The target is the CRISPR type III-B/RAMP module-associated protein Cmr5.

Target sequence: MTSLQKTLDQQRAADAWRCVSSCLNDAIAALNAEIQKAKDQKRRSDLERKLDLLKRERAANDWRKSYGSLARKVPMLVLTNGLGQTLAFLRSKGKDDQSDEHNVLFRHLSEWTMRQVAPNTKDGDLLKWMLNNDSAAYRRASTEALAYLVWLKRFAEAELPTEEE

Starting minibinder sequence: SDDEEEEDALEEKLLKKIKKKVRKKAKKVKKKVLKGEKNAEDVKQFIFPMFDKYLPKFKNPKIRRRLARFLMKLAMALLEAVEEVDAAAQ

All structures and binding outcomes described here are computed, and none is measured.

The first round changes the binder's proline 61, in helix 3, to arginine. The proline rests against the target's Glu164 and Glu165. Predicted binding is weaker, so the starting design remains the template, the best design so far and the basis for the next edit. The variant cannot be placed reliably on the target, leaving no contacts to explain why a positive charge fares poorly beside these acidic residues.

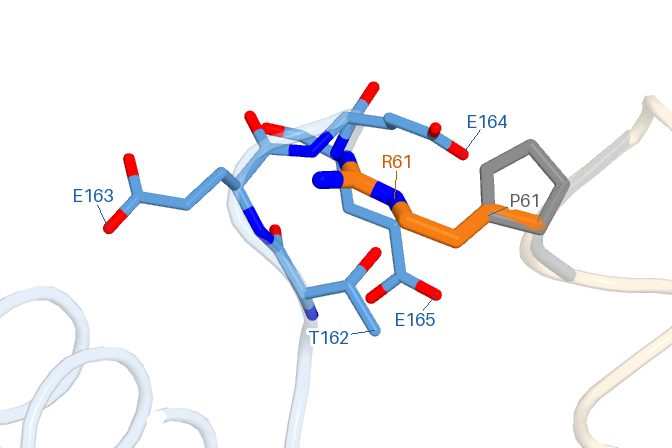
Proline 61 to arginine, overlaid on the template's pose, with the old side chain gray, the new one orange and target residues Thr162 to Glu165 blue. Only one of the repeated predictions is pictured each time, with dashes for its possible hydrogen bonds; a bond that most other predictions lack is treated as absent in the text.

Round two changes alanine 87 to histidine at the far end of helix 3, where the alanine touches the target's Ser3. Predicted binding is stronger, and the variant becomes the template. His87 lies against the target's Leu4 instead. A larger or more polar residue may suit this edge of the site, though the new contact alone does not establish the cause.

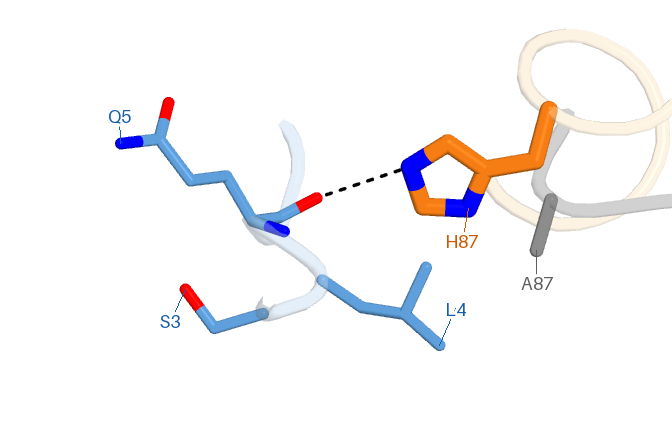
Alanine 87 to histidine, beside the target's Ser3, Leu4 and Gln5.

In round three the edit is methionine 72 to glutamine. From the middle of helix 3, the methionine meets the target's Trp151, Arg154 and Phe155. The result is far weaker predicted binding. Gln72 touches the target's Trp17, Phe155 and Ala158, and neighboring contacts shift, with the binder's Ala75 also leaving Trp151. A polar amide is probably a poor substitute for a flexible, hydrophobic thioether among aromatic rings.

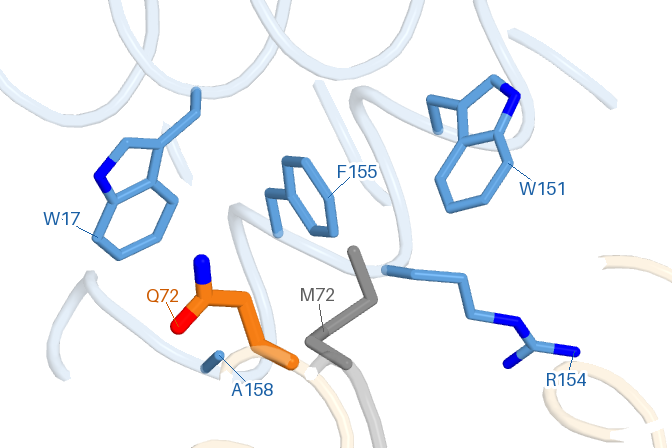
Methionine 72 to glutamine, among the target's Trp17, Trp151, Arg154, Phe155 and Ala158.

One helical turn along, round four changes methionine 76, which contacts the target's Ala13, to phenylalanine. Predicted binding weakens greatly, and the methionine stays. The ring reaches the target's Gln10 and Ala14 as well as Ala13, so lost contact is not the explanation. A rigid ring may fit badly against a helix face to which methionine can mold itself.

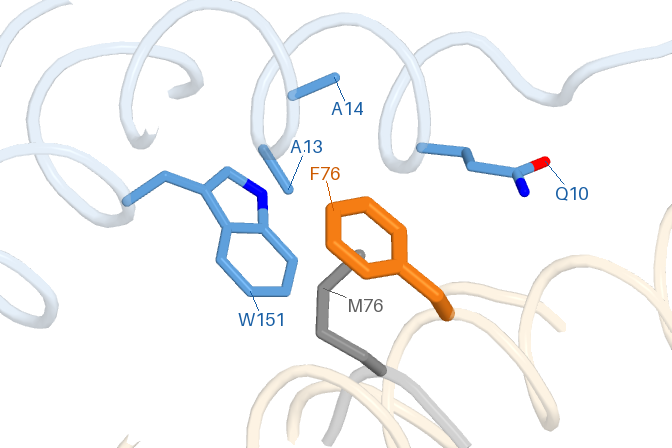
Methionine 76 to phenylalanine, with the target's Gln10, Ala13, Ala14 and Trp151.

Round five shortens glutamate 83, also in helix 3, to aspartate. The glutamate lies along the target's Lys6 and Gln10 and hydrogen-bonds to the latter. Predicted binding is essentially unchanged, and the template is kept. Asp83 turns to the target's Thr7, hydrogen-bonding to its side chain and backbone. Either one polar interaction replaces another, or neither contributes much.

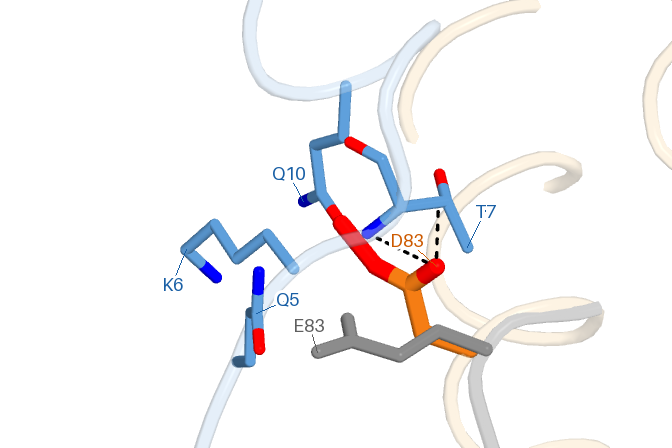
Glutamate 83 to aspartate, near the target's Gln5, Lys6, Thr7 and Gln10.

Round six moves to helix 2 and changes phenylalanine 51, which leans on the target's Arg154, to tyrosine. This variant is predicted to bind more weakly and is set aside. Tyr51 still meets Arg154, but the binder's Met72 slips from the target's Trp151 and Arg154 toward Trp17. The added hydroxyl may take up room and unsettle the packing nearby.

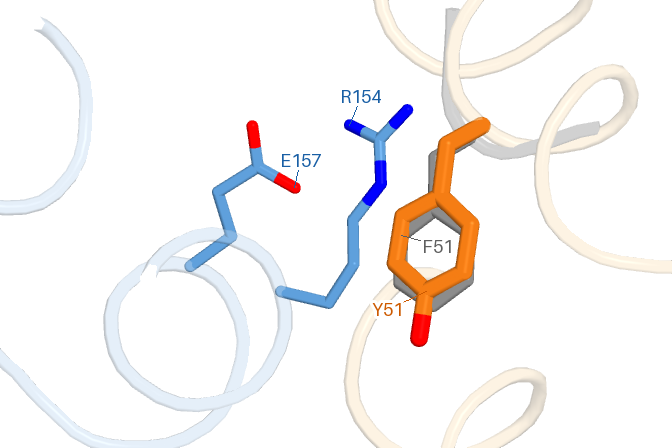
Phenylalanine 51 to tyrosine, beside the target's Arg154 and Glu157.

At the same position, round seven changes phenylalanine 51 to arginine, again replacing the ring next to the target's Arg154. Predicted binding is far weaker. No dependable model of the complex emerges, so the reason is conjecture, but a long, positive side chain could both crowd and repel Arg154.

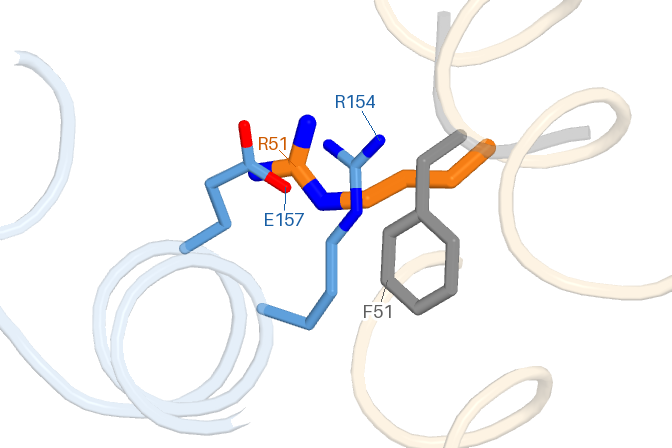
Phenylalanine 51 to arginine, overlaid on the template's pose by the target's Arg154 and Glu157.

Round eight changes leucine 79 to alanine. This helix 3 leucine spans the target's Asp9, Gln10 and Trp151. Weaker predicted binding follows, and the leucine is retained. Ala79 only grazes Gln10, and the binder's Lys44 loses its contact with Trp151. A methyl group is probably too small to fill the space between these target residues.

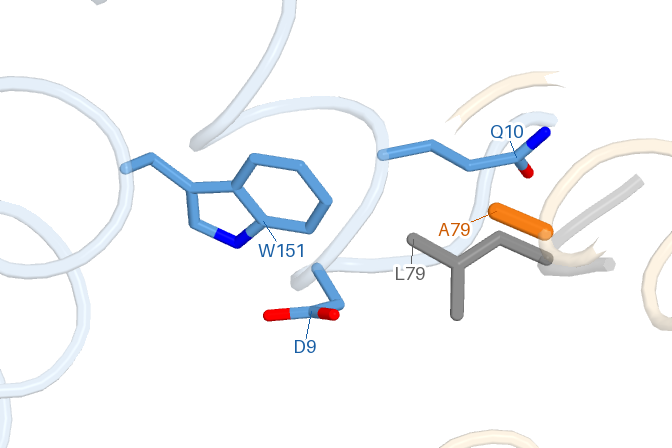
Leucine 79 to alanine, facing the target's Asp9, Gln10 and Trp151.

The edit in round nine is phenylalanine 48 to tyrosine, in helix 2. The phenylalanine nestles against the target's Val150, Trp151 and Arg154, and its backbone hydrogen-bonds to Arg154. Predicted binding becomes much weaker. The variant's position on the target is uncertain, but a plausible reading is that the ring occupies a snug, largely nonpolar site with neither room nor a partner for a hydroxyl.

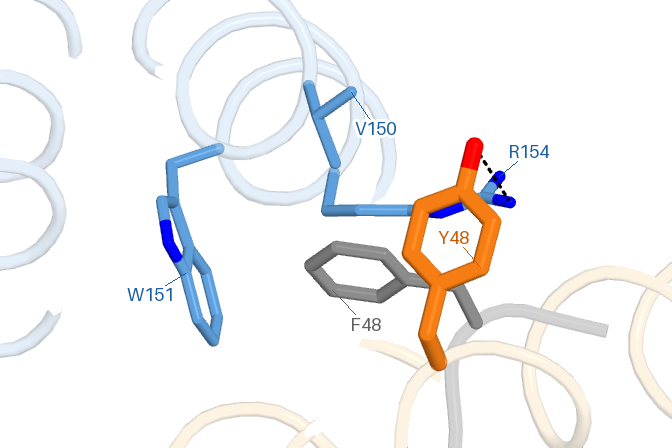
Phenylalanine 48 to tyrosine, with the target's Val150, Trp151 and Arg154.

Round ten changes histidine 87, which touches the target's Leu4, to serine. There is no clear change in predicted binding, so the template keeps histidine. Ser87 merely brushes the target's Ser3. Since serine does about as well without reaching Leu4, the advantage over alanine may owe more to polarity than to size.

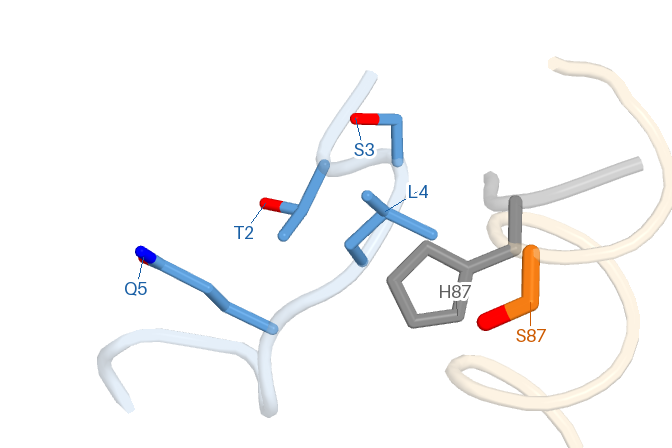
Histidine 87 to serine, alongside target residues Thr2 to Gln5.

Round eleven changes arginine 69, in helix 3, to leucine. The arginine forms a salt bridge with the target's Glu159 and a hydrogen bond to the backbone of its Ala158. Predicted binding is weaker, and the edit is dropped. Leu69 touches Ala158 but can make neither polar interaction, which suggests that nonpolar contact does not make up for charge pairing here.

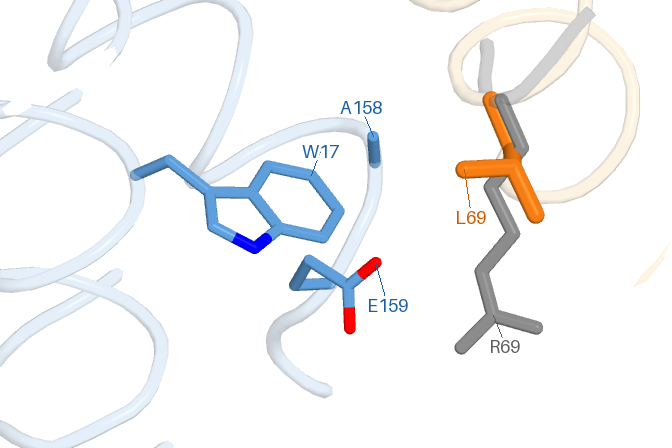
Arginine 69 to leucine, near the target's Trp17, Ala158 and Glu159.

In round twelve, the edit is leucine 79 to histidine, at the contact with the target's Asp9, Gln10 and Trp151. Binding is predicted to be far weaker, and the template stands. The modelled complex is too uncertain to show new contacts. A flat, polar imidazole presumably fills the space poorly and is costly to remove from water.

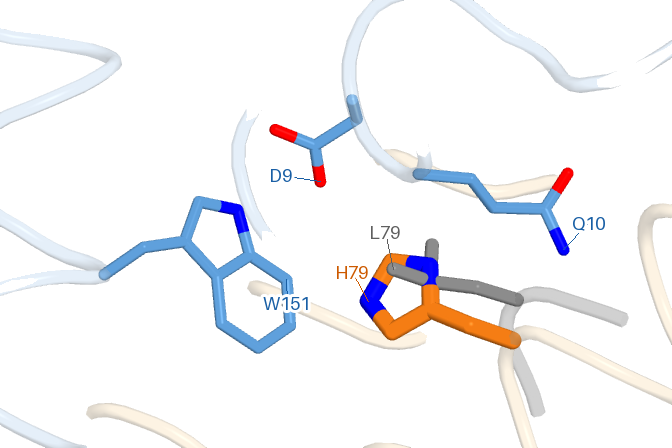
Leucine 79 to histidine, with the target's Asp9, Gln10 and Trp151.

Round thirteen changes phenylalanine 51 to alanine, removing the ring that lies against the target's Arg154. Predicted binding strengthens, and Ala51 joins His87 in the template. The alanine still touches Arg154. Elsewhere, the binder's Met76 gains contact with the target's Phe155, while the binder's Glu83 loses its hydrogen bond and close contact with the target's Gln10. Together with tyrosine and arginine, this result suggests that bulk at position 51 hinders the helices from settling onto the target.

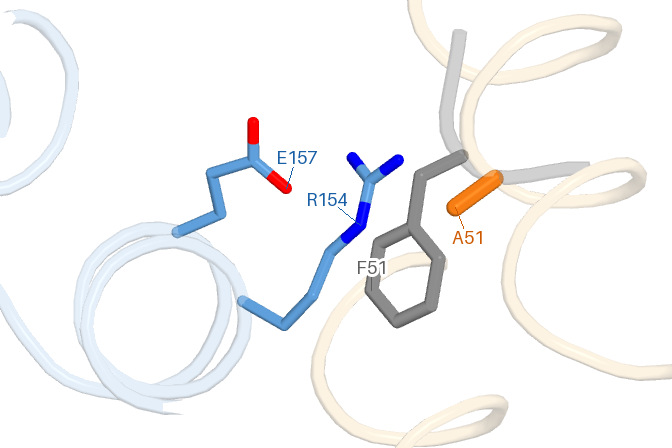
Phenylalanine 51 to alanine, beside the target's Arg154 and Glu157.

Round fourteen changes glutamate 83 to glycine. In this template the glutamate makes only glancing contact with the target's Gln10. The variant has stronger predicted binding and becomes the template. Gly83 skims the target's Gln5, Thr7 and Gln10, and the binder's Leu79 picks up contact with the target's Asp9. Glycine usually costs helix stability, but removing a little-used acidic side chain may let this stretch of the target fit more closely.

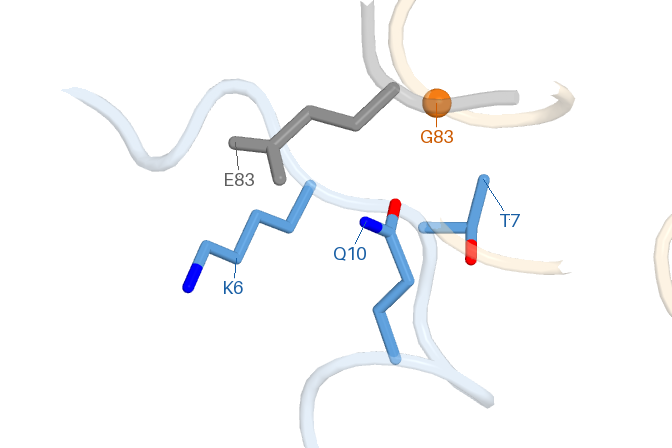
Glutamate 83 to glycine, near the target's Lys6, Thr7 and Gln10.

Round fifteen changes leucine 79 to phenylalanine. The leucine contacts the target's Asp9, Gln10 and Trp151, and its backbone hydrogen-bonds to Gln10. Predicted binding is weaker, so the leucine remains. Phe79 keeps the hydrogen bond and the contacts with Gln10 and Trp151, but both it and the binder's Ala40 lose touch with Asp9. With alanine and histidine also disfavored, the site seems to select for leucine's size and shape as well as its hydrophobicity.

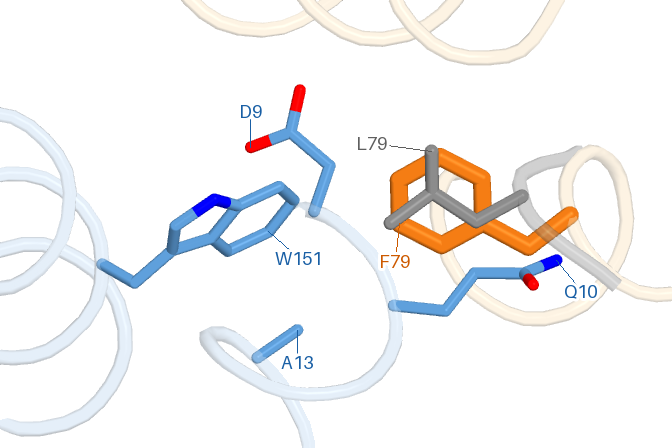
Leucine 79 to phenylalanine, among the target's Asp9, Gln10, Ala13 and Trp151.

The best design overall is that of round fourteen, which combines alanine 87 to histidine, phenylalanine 51 to alanine and glutamate 83 to glycine. Its predicted binding is far stronger than that of the starting design, and its interface is modelled with confidence.

Final sequence: SDDEEEEDALEEKLLKKIKKKVRKKAKKVKKKVLKGEKNAEDVKQFIFPMADKYLPKFKNPKIRRRLARFLMKLAMALLEAVGEVDHAAQ

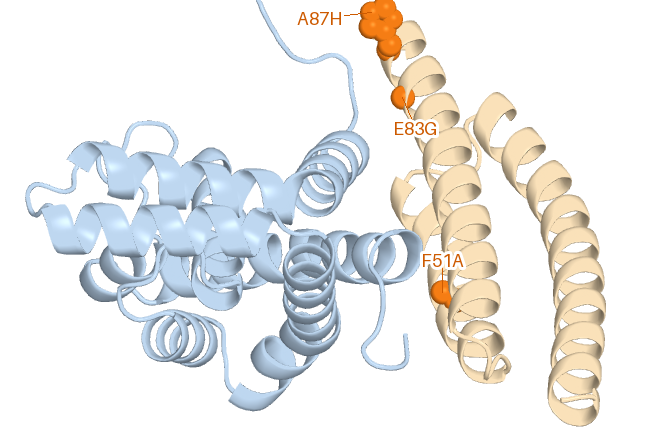
The whole final complex, with the target pale blue, the binder pale orange and the side chains that differ from the start as orange spheres.

The predictions favor a binder whose helices 2 and 3 present a closely fitted hydrophobic surface to the region around the target's Trp151 and Phe155. The binder's Phe48, Met72, Met76 and Leu79 carry this core: a plain aromatic ring at 48, flexible nonpolar chains at 72 and 76, and a medium-sized aliphatic group at 79.

Complementary charges surround it. The binder's Lys44, Asp52, Arg64, Arg65 and Arg69 pair with the target's Asp9, Arg154, Glu164, Glu165 and Glu159, respectively, although only Arg69 is tested by an edit. Small residues are preferred at binder positions 51 and 83. At 87, histidine and serine fare about equally, and in the final model the histidine hydrogen-bonds to the target's Gln5.

The predictions disfavor polar groups in the core, phenylalanine at 76 or 79, alanine at 79, bulk or positive charge at 51, loss of the salt bridge at 69, and arginine in place of Pro61.